Side-chain substitutions in a minibinder against an ester cyclase

The target is an ester cyclase from a Chloroflexota bacterium.

Target sequence: MTSAYRDSVERITKMFSTGDTSTAAAVLAPNYLDHQGLGEPVQGSGGFEDVVAAARRSYDELAVRIVDAVAEGDKIAVRLRWNGRRGGKAVVRETIDLLRLENGKVVEHWGSHLWTSEESAGGAPSQG

Starting binder sequence: SEIEEAARLTKKYLRKIVRLMDKGAPESEINYYKNKLYDALKVLGIVPSGDDEELADLFIEVLI

Backbone model:
Amino acid sequence: MTSAYRDSVERITKMFSTGDTSTAAAVLAPNYLDHQGLGEPVQGSGGFEDVVAAARRSYDELAVRIVDAVAEGDKIAVRLRWNGRRGGKAVVRETIDLLRLENGKVVEHWGSHLWTSEESAGGAPSQG
Amino acid sequence: SEIEEAARLTKKYLRKIVRLMDKGAPESEINYYKNKLYDALKVLGIVPSGDDEELADLFIEVLI
């Protein structure tokens, strides 16, 4: 149960990390709703594919991994670490993401950005 | 409301832009939808810069 929920999230993070969403429909329900951002939720595996494509276009390199996970009932909350590069600089971001599962598939997602850290230009030591 | 509609359009046009980029659509077609995105952003009180870093920031803030 809990490990199966974690496995579903790991498959999602791998799709972000590789850009390969060919298995999105096996992980996400047809009625999947992504409540991220303003406006109407993004829907279905097609909507998820748009989100992955946007992530891959926002970073030159990207790897996403689970740092923490807590599961209860039909939900798993994860802390994700996004390690990317943009314009040759390292960009590290953490998010908290709540996912609801039903019949072995992810049916809903809510996410919040915690922080972002970007590499300083030129490598000079940062002095306050 | 006008703000809610502009928010909906912002997400809609960001999704359209990424799909067009993925299929290698002409820059003129991508720019057409970028201009629509900019119109929606102005309603939200955001003055668009029009560069690629801004677009990436919008993807991150709105979709990811």

All structures and changes in binding described here come from computation, not from measurement.

1. The starting binder is the first template, and it receives V18->A/F59->Y/I64->L. Its V18 rests on target D50, A53 and A54, its F59 on A54, and its terminal I64 on A54, A55 and W82. The variant ranks lower. A18 reaches only target A53 and the tyrosine stays on A54, while L64 keeps A55 and forms a backbone hydrogen bond to R93. Thinner packing around A54 may be responsible, but no single substitution can be blamed.

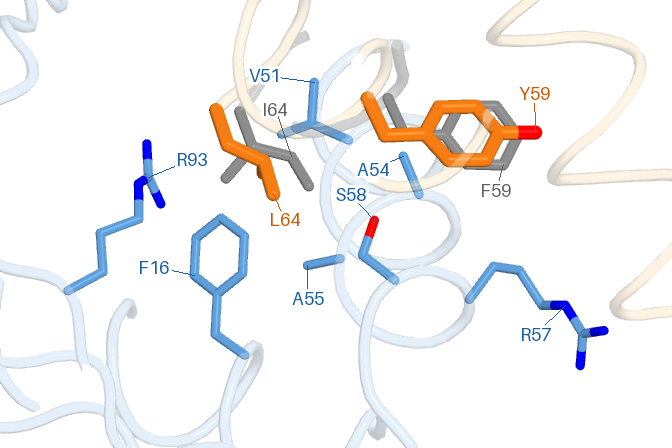
Binder substitutions I64->L and F59->Y near target V51, A54, A55 and R93, with old side chains in gray, new ones in orange and target residues in blue. The close-ups each come from a single predicted structure, whose polar contacts are dashed; the description keeps to bonds found in a majority of the models.

2. In K42->S/F59->W/I64->T, the binder's K42, in helix 2, has no lasting contact with the target, whereas F59 and I64 both cover target A54. The combination is predicted to be severely damaging. No reliable bound arrangement emerges, so there are no new contacts to interpret. Placing a polar threonine against a nonpolar patch is one possible cause.

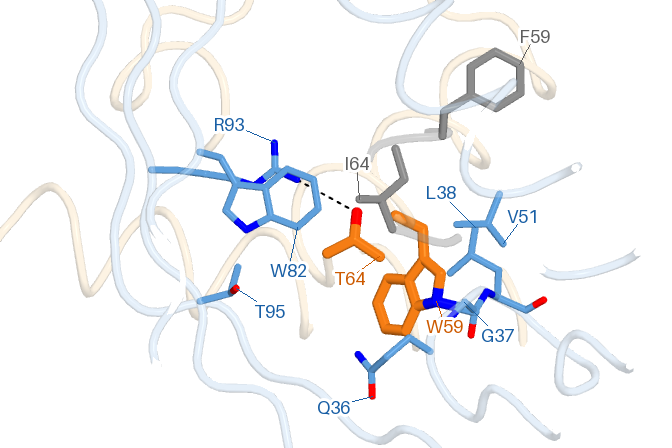
Binder I64->T and F59->W, shown with target L38, V51, W82 and R93.

3. F59->H alone alters the helix 3 ring that lies on target A54. This is predicted to diminish binding. The binder adopts a different pose, in which H59 makes no consistent contact. The smaller, more polar imidazole is probably a poor partner for an alanine methyl group.

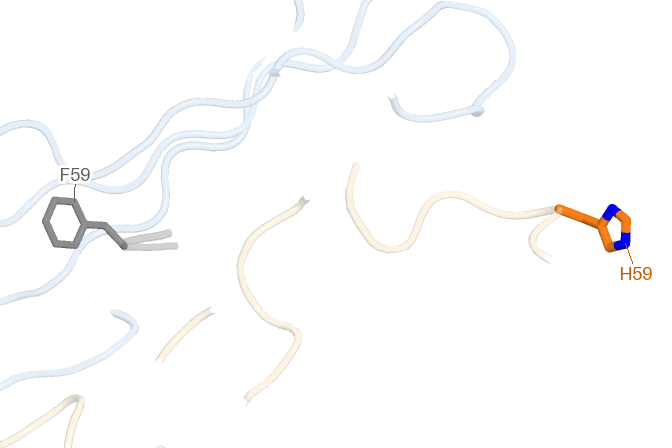
Binder F59->H, with the old binder laid onto the new pose and no target residue near enough to draw.

4. I60->F replaces a helix 3 isoleucine that touches target S58 and Y59. The substitution is predicted to boost binding, and the variant becomes the template. The ring leaves S58, keeps Y59 and extends to target W82, R93 and H113. Binder D57 gains a salt bridge with R93, though it also approaches the like-charged E118, and binder V18 and I64 lose A54. In this setting, the ring's reach into an aromatic cluster seems to outweigh the losses.

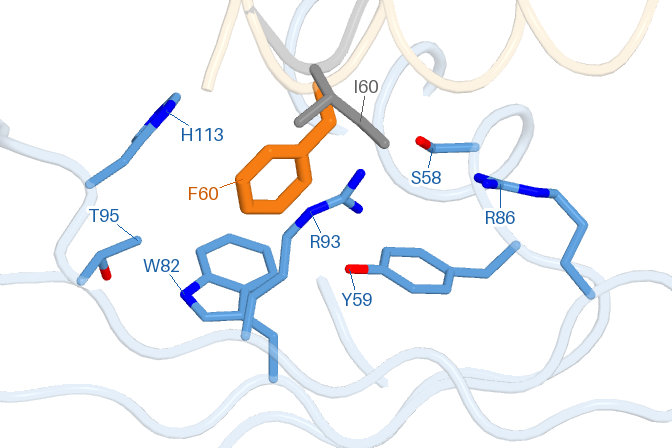
Binder I60->F among target S58, Y59, W82, R93 and H113.

5. F59->A removes a binder ring that now lies across target A54 and R57. The variant ranks much lower. Alanine only grazes A54, and binder L63 loses that residue too. Small gains elsewhere, such as binder V18 returning to A54, do not compensate, which suggests that position 59 needs enough nonpolar bulk to cover this stretch of target helix.

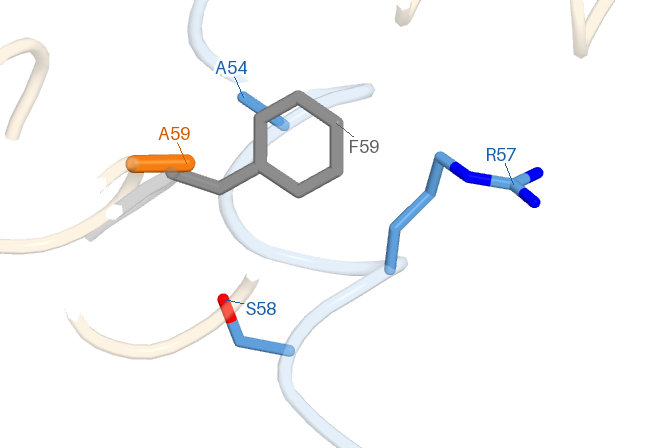
Binder F59->A beside target A54, R57 and S58.

6. F59->W/I64->L changes the same ring together with the binder's last residue, which now sits on target V51, A55 and W82. The pair is predicted to be damaging. W59 retains A54 and R57, and L64 keeps the isoleucine's partners while adding target F16. Binder L63 slips off A54, but otherwise the contacts offer little explanation.

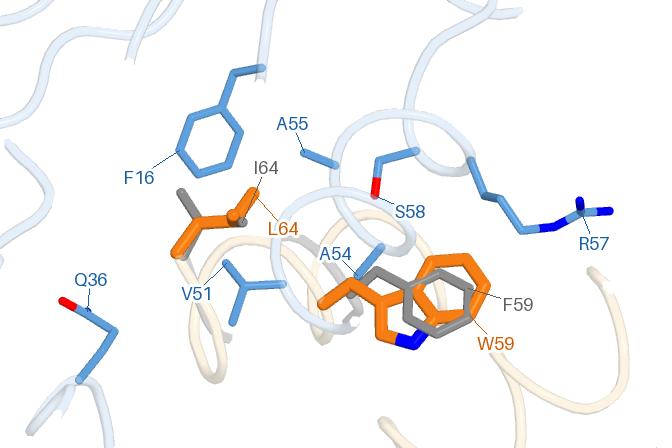
Binder I64->L and F59->W with target F16, V51, A54, A55 and R57.

7. A7->G/F60->H involves both ends of the binder: A7, in helix 1, touches target L38, and F60 touches Y59, W82, R93 and H113. Predicted binding falls sharply. Glycine hardly reaches L38, while histidine hydrogen-bonds to target Y59 but gives up H113. The links from binder A56 to the target's S58 through a hydrogen bond and from D57 to R86 through a salt bridge also disappear. Either a flexible glycine in a helix or a polar ring in the aromatic cluster could be at fault.

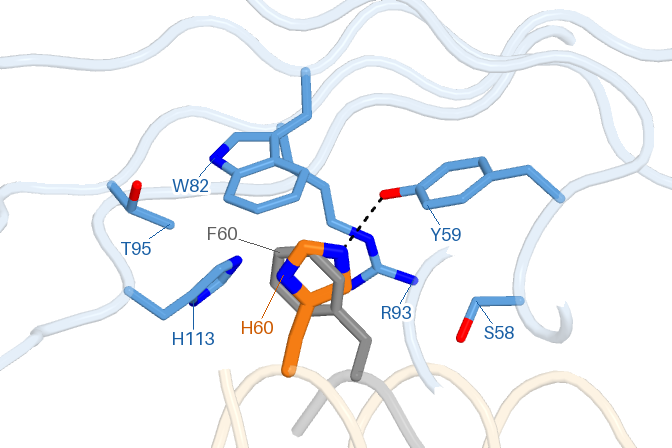
Binder F60->H next to target Y59, W82, R93 and H113.

8. A7->I enlarges the binder side chain facing L38 in a target loop. This variant ranks far below the template. Isoleucine still touches L38 but finds no new partner, and binder R15 loses its packing against target D50. A branched side chain may be too bulky here and nudge helix 1 out of place.

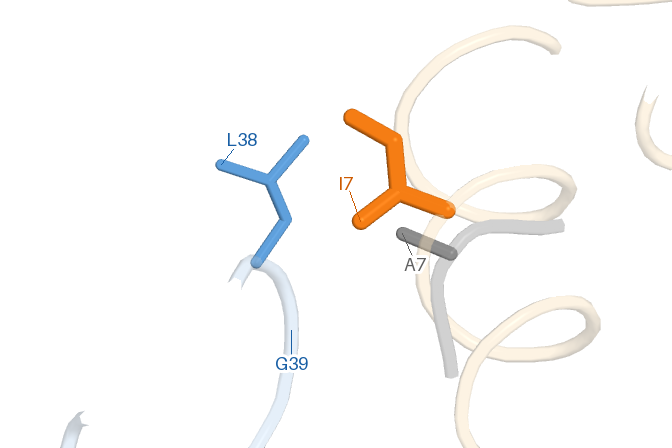
Binder A7->I facing target L38 and G39.

9. P48->F/F60->I/I64->L combines a binder loop proline that has no stable target contact with F60, in the aromatic cluster, and I64, on target V51, A55 and W82. The set is predicted to be tolerated, with no clear change, and the template stays. F48 makes no lasting contact either. I60 trades target W82 and H113 for S58 and R86, while L64 keeps its packing and adds a backbone hydrogen bond to R93. Gains and losses apparently balance.

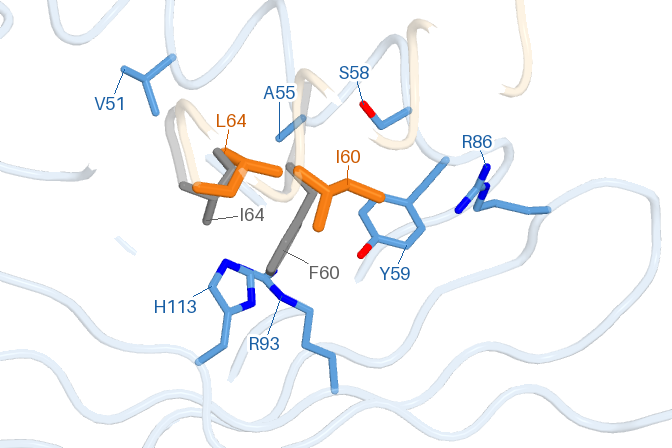
Binder I64->L and F60->I with target V51, A55, S58, Y59, R86 and R93.

10. E53->R reverses the charge of a binder residue that forms a salt bridge with target R86. The reversal is predicted to diminish binding greatly. R53 pairs with target E118 but remains close to R86. Turning that attraction into repulsion probably costs more than the new salt bridge returns.

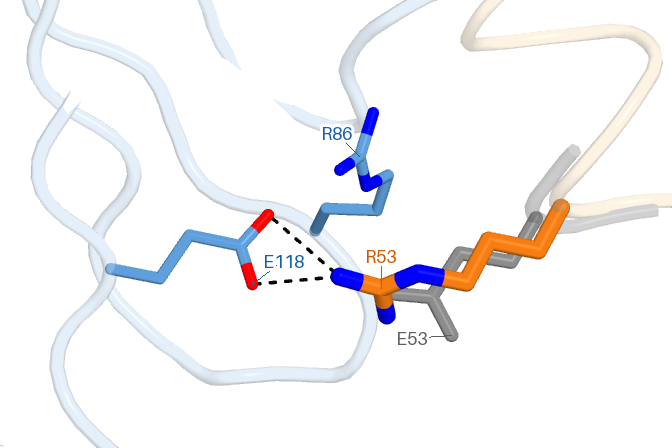
Binder E53->R with target R86 and E118.

11. Next comes M21->D/A56->H/L63->F. Binder M21 lies against target R57 and hydrogen-bonds to it through the backbone, A56 does the same with S58 and also touches R86, and L63 rests on A54. The result ranks much lower. D21 swaps the backbone bond for a salt bridge with R57, H56 adds a hydrogen bond to the R57 backbone, and F63 moves to target V42 and V51. Binder R15 and R19 both lose packing on D50, so the new bonds may come at the expense of helix 1 seating, although the culprit is unclear.

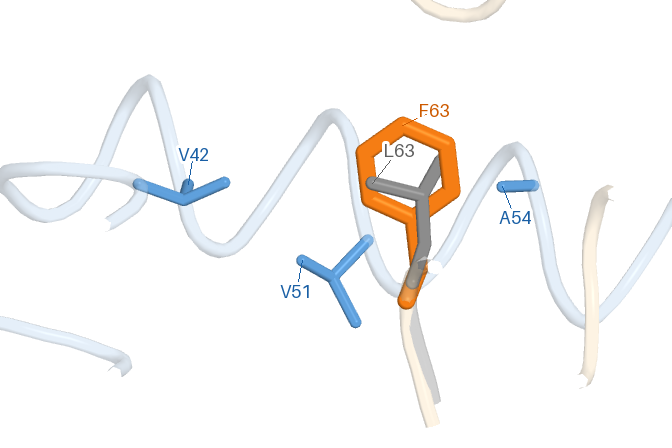
Binder L63->F near target V42, V51 and A54.

12. A56->K/L63->M again changes the binder alanine beside target S58 and R86 and the leucine on A54. The pair is predicted to be advantageous, and both substitutions enter the template. K56 preserves the alanine's contacts, while M63 spreads over target D50, V51 and A54. Binder V62 gains target L38, and D57 loses its salt bridge with R93. Flexible methionine plausibly follows the helix surface better, but its effect cannot be separated from that of the lysine.

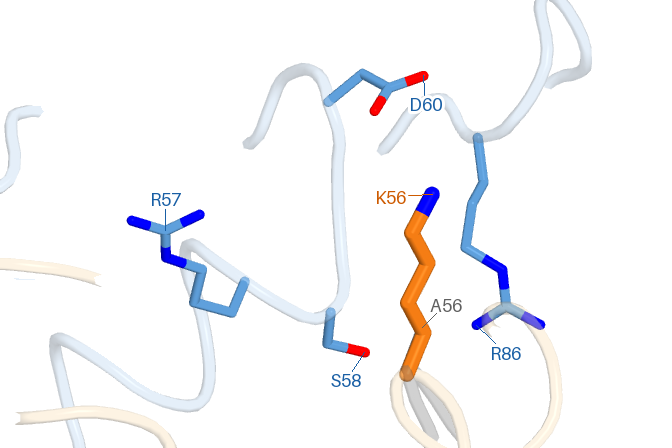
Binder A56->K beside target R57, S58, D60 and R86.

13. In A7->V/R15->A, binder A7 contacts target L38, and R15 lies on V42 and D50 and forms a salt bridge with the latter. This is predicted to be highly damaging. Valine keeps L38, but A15 scarcely reaches D50, and binder M63 loses target V51. Both the missing salt bridge and branching at position 7, as in variant 8, could contribute.

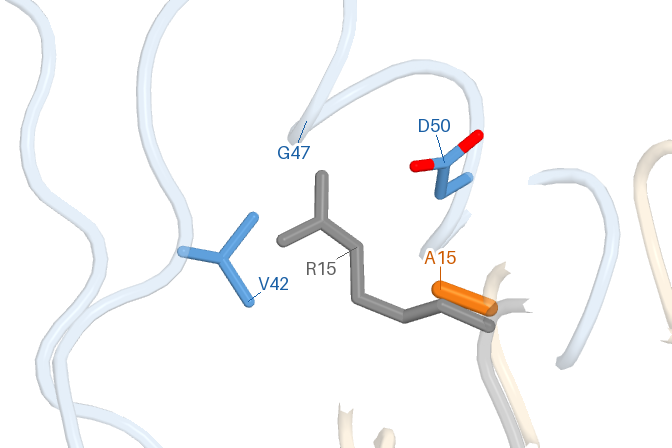
Binder R15->A opposite target V42, G47 and D50.

14. R15->N changes only the binder arginine that spans target V42 and D50. The variant ranks far lower. Asparagine touches and hydrogen-bonds to D50, but it has no charge and does not reach V42. Binder K11 also loses its hold on target L38, and V18 leaves R57. Arginine's length and charge both appear to matter in positioning helix 1.

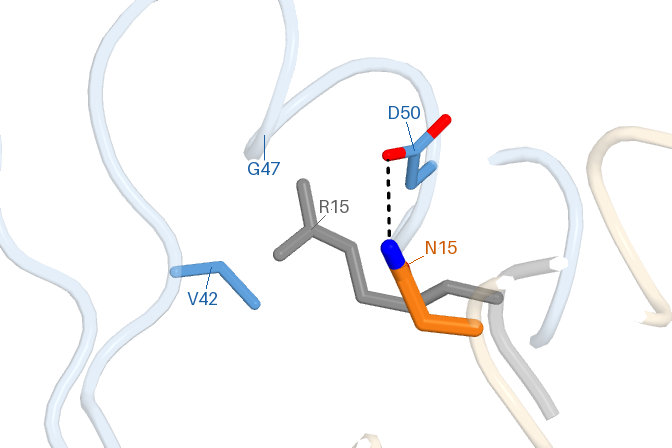
Binder R15->N opposite target V42, G47 and D50.

15. R19->N/F60->V replaces the binder's other salt-bridge partner for target D50 and the ring in the aromatic cluster. Together they are predicted to diminish binding. N19 offers D50 just a hydrogen bond. V60 keeps target Y59 and R93 and makes a backbone hydrogen bond to H113, but loses W82, while binder F59 leaves R57. Weaker charge pairing, reduced packing or both may explain the decline.

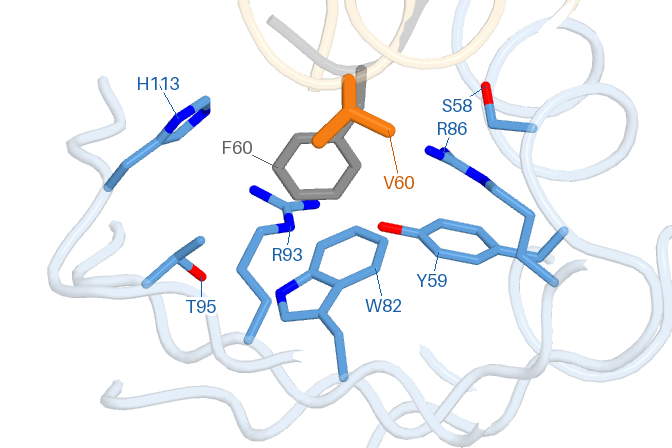
Binder F60->V with target Y59, W82, R93 and H113.

16. K11->N/R19->P/F59->E alters binder K11, which hydrogen-bonds to the backbone of target Q36, L38 and E40, along with R19, paired with D50, and F59, on A54 and R57. The variant ranks far beneath the template. The complex cannot be modelled with confidence, so any reason rests on general chemistry. Asparagine is probably too short to replace lysine, proline disrupts helices, and glutamate puts a charge over a nonpolar spot.

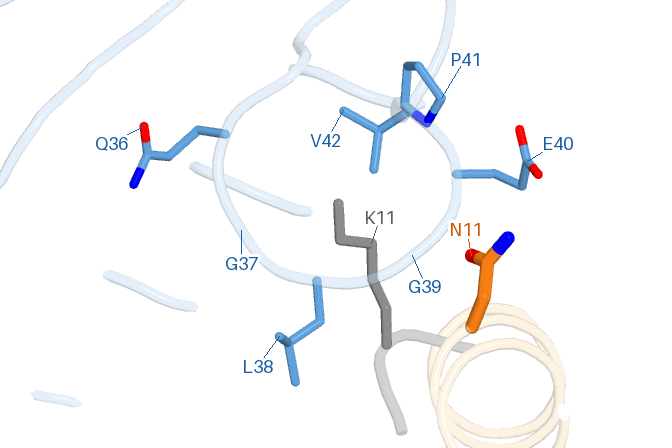
Binder K11->N beside target Q36 to V42, with the variant laid onto the template's pose.

17. F60->I, on its own, restores the binder's original residue in place of the ring on target Y59, W82, R93 and H113. It ranks about level with the template, which is retained. Isoleucine touches target S58, Y59 and R93, binder E53 gains a backbone hydrogen bond to R86, and I64 shifts from V51 to A54. The ring's advantage in variant 4 thus seems to depend on its surroundings, which now include binder K56 and M63.

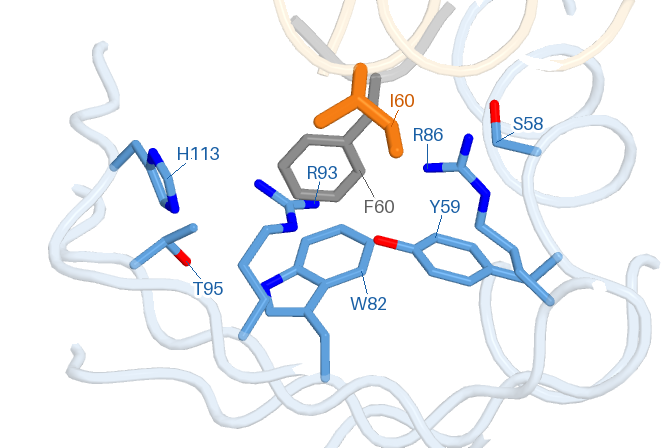
Binder F60->I among target S58, Y59, W82, R86 and R93.

18. F59->W/F60->I/I64->L changes binder F59, on target A54 and R57, F60, in the aromatic cluster, and I64, on V51, A55 and W82. The combination is predicted to boost binding and becomes the template. W59 covers A54 and R57, I60 touches S58, Y59 and R93, and L64 keeps V51 and A55, loses W82 and makes a backbone hydrogen bond to R93. F60->I alone was neutral, and the other pair ranked lower in variant 6, so context evidently matters. That bond from L64 appears alongside I60 but not F60, hinting that the smaller neighbor lets the terminus settle against R93.

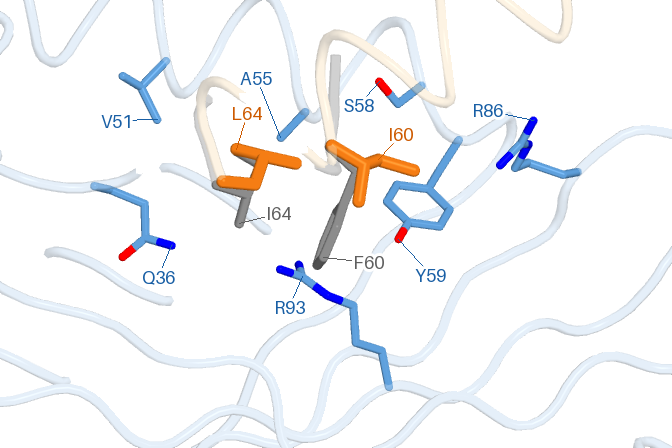
Binder I64->L and F60->I with target V51, A55, S58, Y59, R86 and R93.

Variant 18 is the best design overall. It differs from the start by A56->K/F59->W/L63->M/I64->L, ranks far higher and has a confidently predicted interface.

Final binder sequence: SEIEEAARLTKKYLRKIVRLMDKGAPESEINYYKNKLYDALKVLGIVPSGDDEELKDLWIEVML

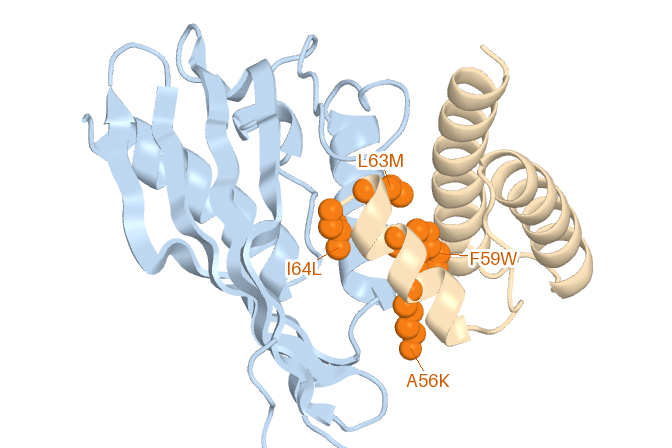
The final complex, with the target in pale blue, the binder in pale orange and side chains that differ from the start as orange spheres.

On binder helix 1, the predictions favor a small alanine at position 7 against target L38, and long, positive side chains further along: K11 for the backbone of the Q36 to E40 loop, and R15 and R19 for D50. The evidence is most direct for A7 and R15, which were changed singly. Binder V18, M21 and D22 complete this edge against target R57.

On helix 3, they favor acidic E53 and D57 facing target R86, with K56 beside S58. The target helix from V51 to R57 is best matched by nonpolar cover: a large aromatic residue at binder position 59, methionine at 63 and leucine at 64. Position 60 accepts phenylalanine or isoleucine against target Y59 and R93, with isoleucine accompanying W59 and L64 in the top-ranked design.

The predictions argue against branched bulk at binder position 7, short neutral residues at 15, a positive charge at 53, and small or polar residues at 59. They also favor judging positions 59, 60, 63 and 64 together, since the same substitutions fare differently as their neighbors change.